# Side-chain substitutions in a minibinder against a Nocardia DUF4254 protein

The target is a DUF4254 domain-containing protein from Nocardia.

Target sequence: MATAYAGDNDTIGALPSVSVLLRAFRSSDAPPGDHPVLEAARQLVRCHELRLHAYRDAHAPQVTSARVASCSQTVDGIDRERAVLAERIDIWVADNIAHRAGASLHTETLGAVIDRMAGKWVAAQHAIGLGAATPPLEDVAGSALTGEAHLHWVRLAELADGYQDLIIDIAEHRRRLPVF

Starting minibinder: MNKKERKKIIKDFDKKYDELLKELRKAKDKDEKKEIFLLQFLQFIELRRNGFSDSFEKYFKEFIKVLKK

Co-folded model of the target and the binder:
Amino acid sequence: MATAYAGDNDTIGALPSVSVLLRAFRSSDAPPGDHPVLEAARQLVRCHELRLHAYRDAHAPQVTSARVASCSQTVDGIDRERAVLAERIDIWVADNIAHRAGASLHTETLGAVIDRMAGKWVAAQHAIGLGAATPPLEDVAGSALTGEAHLHWVRLAELADGYQDLIIDIAEHRRRLPVF
Amino acid sequence: MNKKERKKIIKDFDKKYDELLKELRKAKDKDEKKEIFLLQFLQFIELRRNGFSDSFEKYFKEFIKVLKK
């Protein structure tokens, strides 16, 4: 393919481009020795998929109180794993991204940014029927029409723009990430 | 960016959009559809980063309609 992606490098500075990150969100298979941020990002997507399944199960017709409690415990475990994964990203950032004291401080850690993107990715996939073999969770019933499903993708595009702007600014020393 | 550059970007997007829509209509399984949708989404992101935002939301709606059929 002729490169509409001529400026779409695998990384910007030390961080993966938004295009590479989104491809990692789609793919369950990591190449050996993949970028640690991408490895954590794939696991965050898996966490959000499992979290969404637990949410659906807890809201199924005729669900028992015992089942709801079990789903709640599953969600708690997943949320702890998400925190561990986000922390792994932030530790990698602390170890690999040079701090520039004159740069503006971004309000979120990179782990938090990627976790939010992974969650929106999963929600957006499910909104259009491409989630893990399940119908959309948001019953597009926030609208009686399919037109609302696209809003998840527009919002993900906004997050993608923010991520790309952030990593460019970091590479050019205009912004710095909070760490620790 | 001048008018000629803007027109070329839109033309290239429209061409790629049409190609991906044709592929989506032919797609047989969910993994194939996911890949096609991702490719279209990446084109949408590129368009937004060139300063073409909200005007292309309509194309994404149409893409979703084909996907759900």
């Amino acid at each position: 393919m002729a490169t509409a992606y001529a400026g779409d490098n695998d990384t910007i500075g030390a961080l993966p481009s938004v295009s590479v990150l989104l491809r990692a969100f789609r793919s369950s298979d990591a190449p050996p020795g993949d970028h640690p941020v991408l490895e954590a990002a794939r696991q965050l997507v898996r966490c959000h998929e499992l979290r969404l399944h637990a949410y659906r199960d807890a809201h199924a017709p005729q669900v028992t109180s015992a089942r709801v409690a079990s789903c709640s415990q599953t969600v708690d475990g997943i949320d702890r794993e998400r925190a561990v994964l986000a922390e792994r990203i932030d530790i990698w950032v602390a170890d690999n991204i040079a701090h520039r004291a004159g740069a503006s401080l971004h309000t979120e850690t990179l782990g938090a940014v990627i976790d939010r993107m992974a969650g929106k990715w999963v929600a957006a996939q499910h909104a259009i029927g491409l989630g893990a073999a399940t119908p959309p969770l948001e019953d597009v019933a926030g609208s009686a029409l399919t037109g609302e499903a696209h809003l998840h993708w527009v919002r993900l595009a906004e997050l993608a723009d923010g991520y790309q702007d952030l990593i460019i600014d970091i590479a050019e020393h205009r912004r710095r990430l909070p760490v620790f | 960016m001048n008018k000629k550059e803007r027109k070329k970007i839109i033309k290239d997007f429209d061409k790629k959009y049409d190609e991906l829509l044709k592929e989506l209509r032919k797609a047989k399984d969910k993994d194939e559809k996911k890949e096609i949708f991702l490719l279209q989404f990446l084109q949408f992101i590129e368009l937004r980063r060139n300063g073409f935002s909200d005007s292309f939301e309509k194309y994404f709606k149409e893409f979703i309609k084909v996907l759900k059929k």

All structures and effects described here come from computation, and none has been measured experimentally.

## The binder's second and third helices

Round 1 makes Q43→L and E46→D in the binder's second helix, where neither original residue has a steady target contact. The pair is predicted to be neutral, and the starting design remains the running best. The new side chains also lack steady contacts, which probably explains the tolerance.

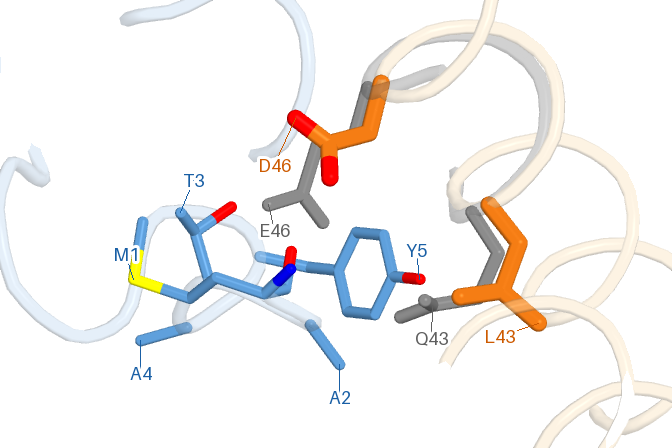
Q43→L and E46→D with target residues M1 to Y5, with old side chains in gray, new ones in orange and the target in blue. The close-ups each come from a single predicted structure, whose polar contacts are dashed; only those that persist from model to model count as bonds in the text.

Round 2 tries E57→W in the third helix, replacing a glutamate that hydrogen-bonds to target H150 and packs against H150 and V154. The modelled interaction is essentially unchanged. Tryptophan lies against target W153, V154 and A157, perhaps compensating for the lost bond.

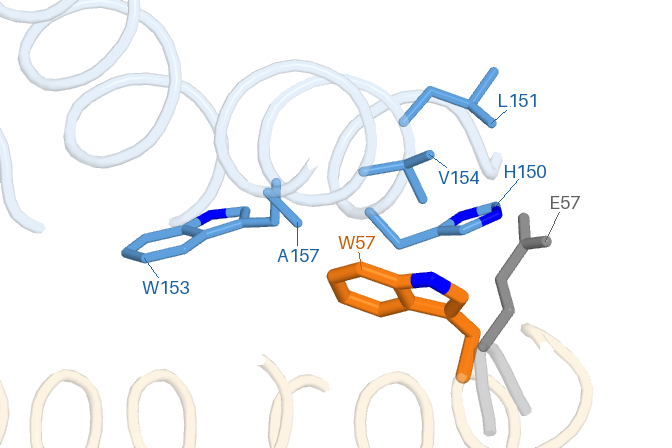
E57→W with target H150, W153, V154 and A157.

Round 3 combines K16→E and R48→S. K16, in the first helix, has no steady contact, whereas R48 rests on target A157 and forms a salt bridge with D161. By the model, this variant is far less likely to bind. Neither replacement engages the target. The lost bridge is the likeliest cause, although the charge reversal at 16 may contribute.

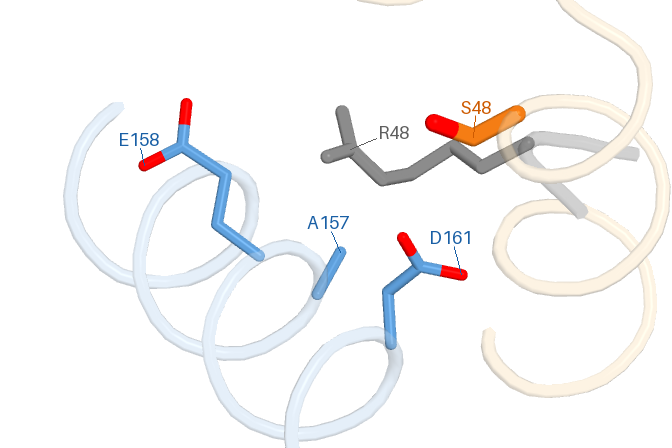
R48→S with target A157, E158 and D161.

Round 4 pairs F44→M, at a residue touching target A157, with E46→D, at one without steady contacts. The predicted effect is negligible. Methionine leaves the target, but binder F56 now meets W153, V154 and A157, plausibly covering for it.

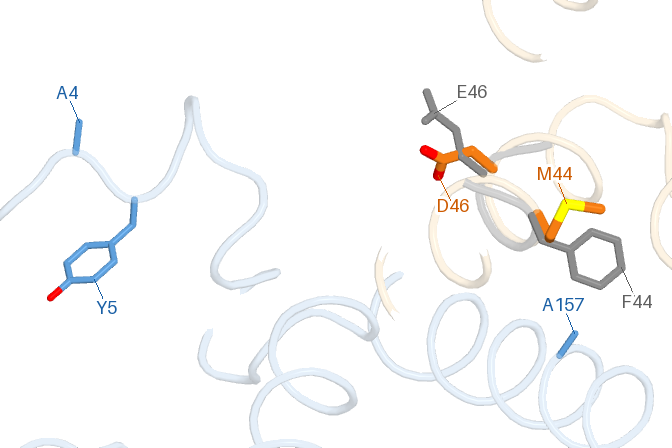
F44→M and E46→D with target A4, Y5 and A157.

Round 5 introduces I45→A and E57→L, replacing the side chains against target A160 and target H150 and V154, respectively. The modelled interaction gets weaker. The binder shifts, with alanine only grazing target Y5 and leucine retaining just H150. Since position 57 tolerates tryptophan, the lost bulk at 45 is a reasonable suspect, though it is not tested alone.

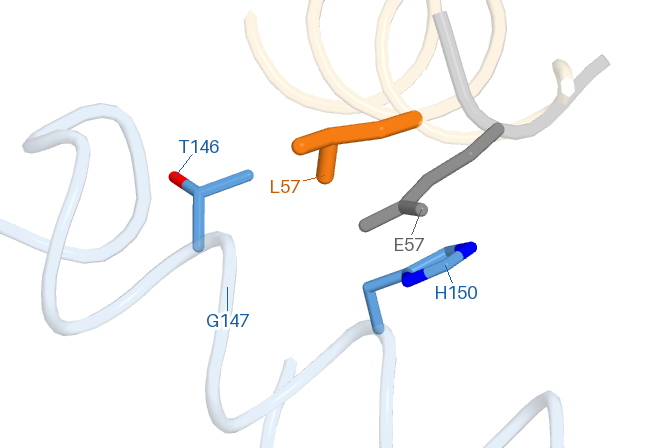
E57→L with target T146, G147 and H150, the old binder superimposed on the new pose.

## The surface around target I128, L130 and W153

Round 6 makes K34→G and L67→F. Both original residues touch target L130, and L67 also touches I128. The combination is predicted to be beneficial and becomes the running best. Glycine only brushes target R26 and L130, phenylalanine keeps both of leucine's partners, and binder K30 moves its hydrogen bond from the target backbone at G131 to G129. The ring may cover this hydrophobic patch more fully, but either substitution could be responsible.

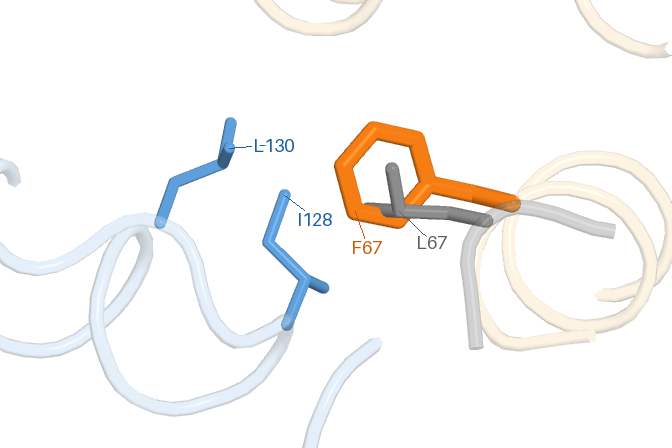
L67→F with target I128 and L130.

Round 7 tests F44→R and F67→I. In the running best, F44 contacts target V154 and A157, and F67 contacts I128 and L130. The model makes binding less likely. Arginine finds no steady partner, while isoleucine keeps the same neighbours. A charge beside a nonpolar surface or reduced coverage at 67 could explain the decline.

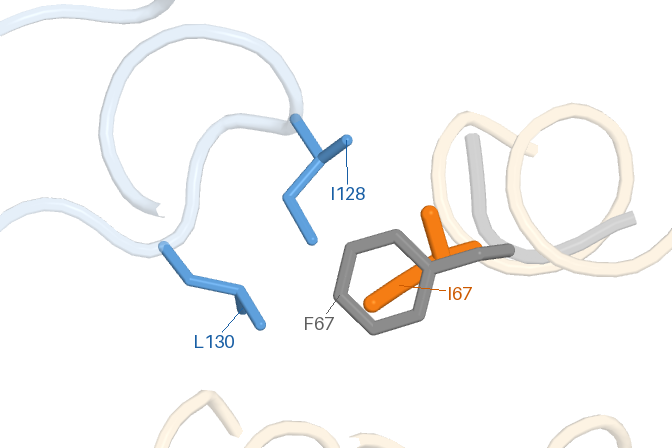
F67→I with target I128 and L130.

Round 8 makes the single substitution F60→L, where the ring lies against target W153. The modelled interaction gets stronger, and the variant becomes the running best. Leucine touches both H150 and W153, and binder F56 gains target V154 and A157, although binder F44, I45 and R48 lose A157. The smaller side chain may let the third helix settle more comfortably.

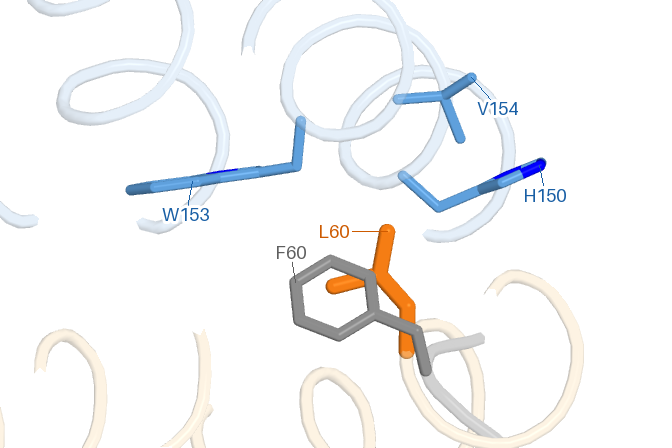
F60→L with target H150, W153 and V154.

## The face bearing target L22, R23 and R26

Round 9 applies F41→L to a ring lodged among target L22, W153, L156 and A157. This is predicted to be deleterious. Leucine keeps the other contacts but misses L22, which binder L42 also loses. It is probably too short to span this hydrophobic site.

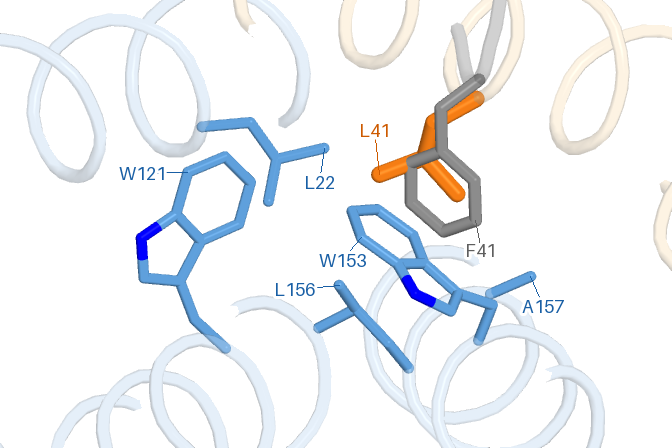
F41→L with target L22, W153, L156 and A157.

Round 10 combines E35→Q and L42→Y. E35 forms salt bridges with target R23 and R26, and L42 sits against S19 and L22. The design is less likely to bind, by the model. Uncharged glutamine only skims R26. Tyrosine contacts L22 and R23 and hydrogen-bonds to the R23 backbone, while binder L38 loses both those residues. Lost charge pairing and crowding are both plausible causes.

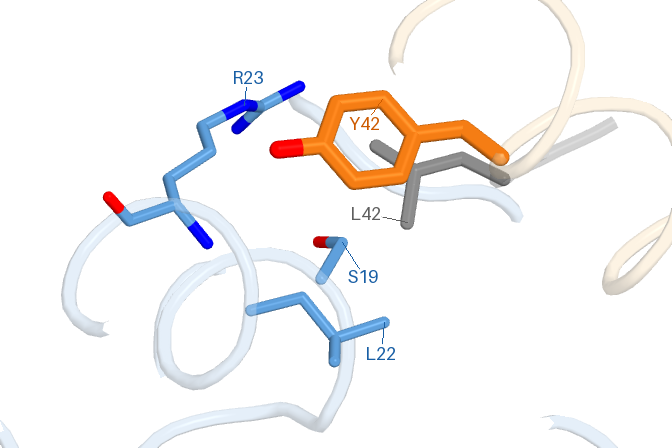
L42→Y with target S19, L22 and R23.

Round 11 makes F41→H, in the site between target L22 and W153, and F56→L, at a ring touching V154 and A157. The prediction is strongly deleterious. No reliable binding arrangement emerges, so new contacts cannot be assigned. Polar histidine probably suits the hydrophobic site poorly, but F56→L may share responsibility.

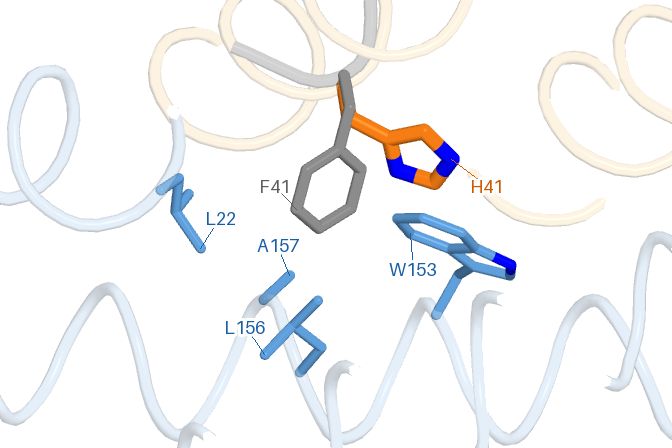
F41→H overlaid on the earlier design's pose, with target L22, W153, L156 and A157.

Round 12 tries E35→Y and F67→W, replacing the partner of target R23 and R26 and the ring against I128 and L130. Binding becomes far less likely by the model, which cannot place the binder with confidence. Tyrosine cannot form the salt bridges and tryptophan may be too bulky, but their effects are not separable.

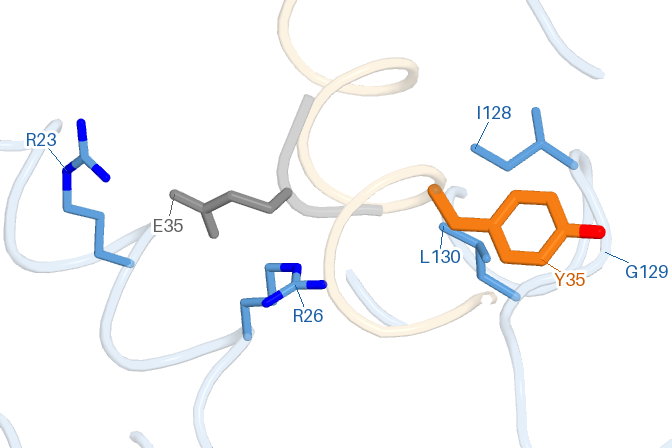
E35→Y overlaid on the earlier design's pose, with target R23, R26, I128 and L130.

## The binder's C-terminal end and central contacts

Round 13 introduces F56→M and K68→F. F56 lies on target V154 and A157, while K68 hydrogen-bonds to the backbone of A127. The modelled interaction strengthens, giving a new running best. Methionine makes only glancing contact with A157, whereas phenylalanine nestles among target I128, L145, T146 and A149. This added hydrophobic packing is the probable source of the gain, although no variant isolates it.

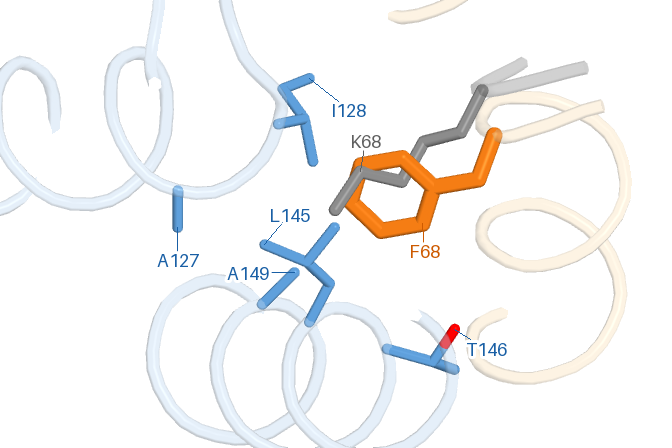
K68→F with target A127, I128, L145, T146 and A149.

Round 14 makes L38→F, at a residue surrounded by target L22, R23, R26 and W121. The substitution is predicted to be neutral and is not retained. Phenylalanine keeps the same partners, while binder D31 loses its salt bridge and backbone hydrogen bond to R26. The site appears to accommodate a ring without net benefit.

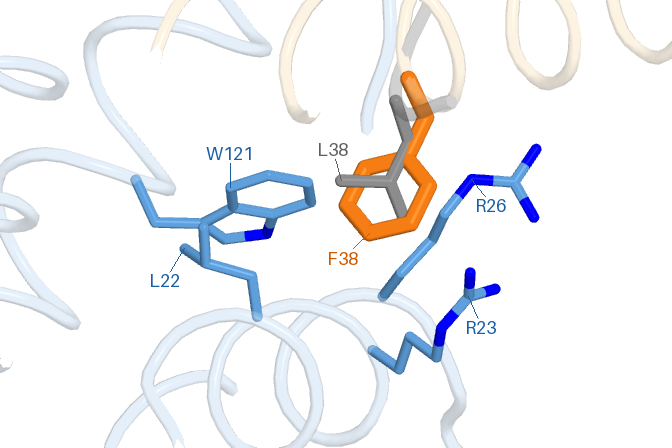
L38→F with target L22, R23, R26 and W121.

Round 15 pairs F37→S with F68→L. F37 rests on target I128 and W153, and F68 on I128, L145, T146 and A149. The modelled interaction gets much weaker. No dependable placement is found, possibly because both substitutions remove hydrophobic surface around I128.

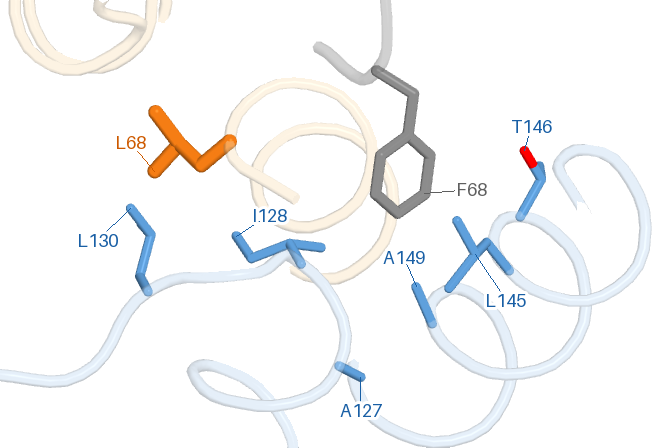
F68→L overlaid on the earlier design's pose, with target I128, L145, T146 and A149.

Round 16 tests F41→Y alone, at the ring contacting target L22, W153, L156 and A157. By the model, the variant is much less likely to bind, and its position on the target is uncertain. Tyrosine adds only a hydroxyl, suggesting that the site lacks room or a hydrogen-bond partner for it. Together with leucine and histidine, this points to a need for both the right size and nonpolar character.

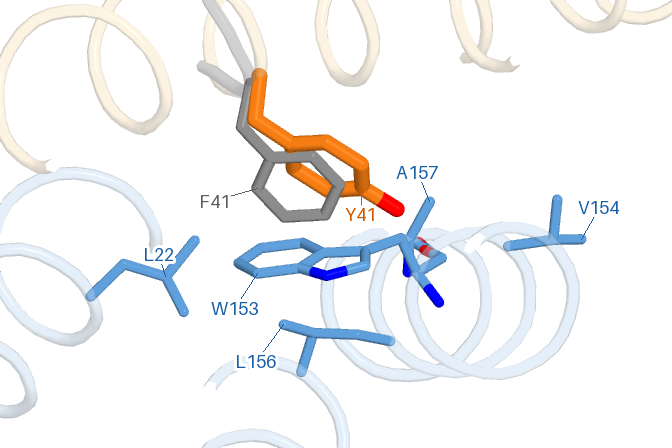
F41→Y overlaid on the earlier design's pose, with target L22, W153, L156 and A157.

Round 17 makes M56→L and L60→M. M56 grazes target A157, and L60 contacts H150, W153 and V154. The pair is predicted to be strongly deleterious. Leucine at 56 has no steady contact, methionine at 60 misses V154, and binder L38, I64 and K65 each lose contact with L22 or T146. These modest shifts do not readily explain so large a drop.

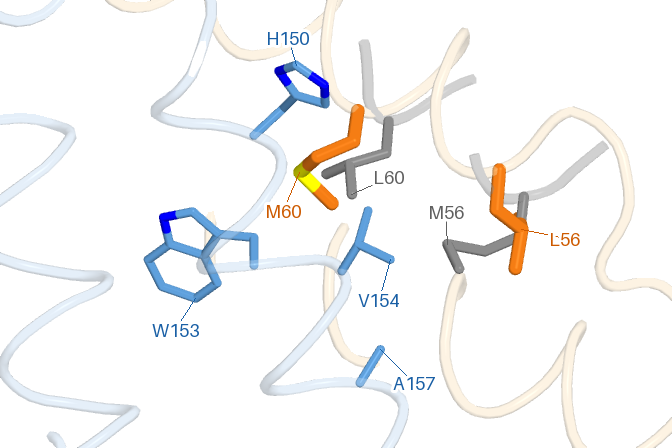
L60→M and M56→L with target H150, W153, V154 and A157.

## The interface as a whole

The best design overall comes from round 13 and carries K34→G, F56→M, F60→L, L67→F and K68→F. Its interface is confidently modelled, and it is predicted to be far more likely to bind than the starting design.

Final sequence: MNKKERKKIIKDFDKKYDELLKELRKAKDKDEKGEIFLLQFLQFIELRRNGFSDSMEKYLKEFIKVFFK

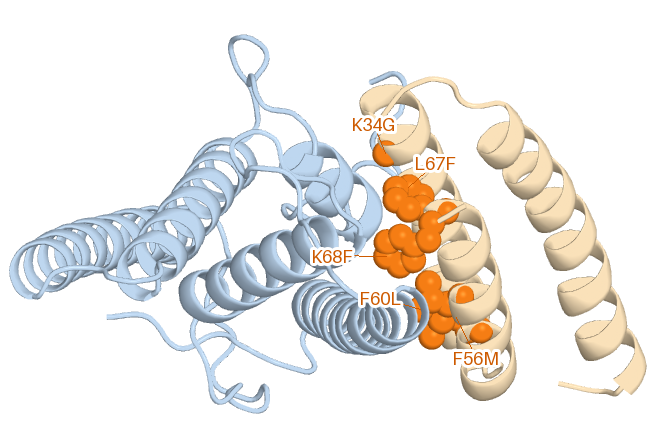
The final complex, with the target in pale blue, the binder in pale orange and side chains that differ from the start as orange spheres.

The predictions favor a hydrophobic centre with closely fitted side chains. The clearest preferences are phenylalanine at binder position 41, between target L22 and W153, and leucine over phenylalanine at 60, against H150 and W153. Position 38 accepts leucine or phenylalanine. Paired substitutions give more tentative support to phenylalanines at 37, 67 and 68 around target I128, and to keeping L42 and I45.

Around this centre, the predictions favor complementary charges, with binder D31 and E35 facing target R26 (and E35 also R23), and binder R48 and R49 facing D161 (and R49 also D165). Positions 43 and 46 appear tolerant. The changes to avoid are a smaller or more polar side chain at 41 and, less certainly, loss of the charge at 35 or 48, arginine at 44, leucine at 56, methionine at 60 and tryptophan at 67.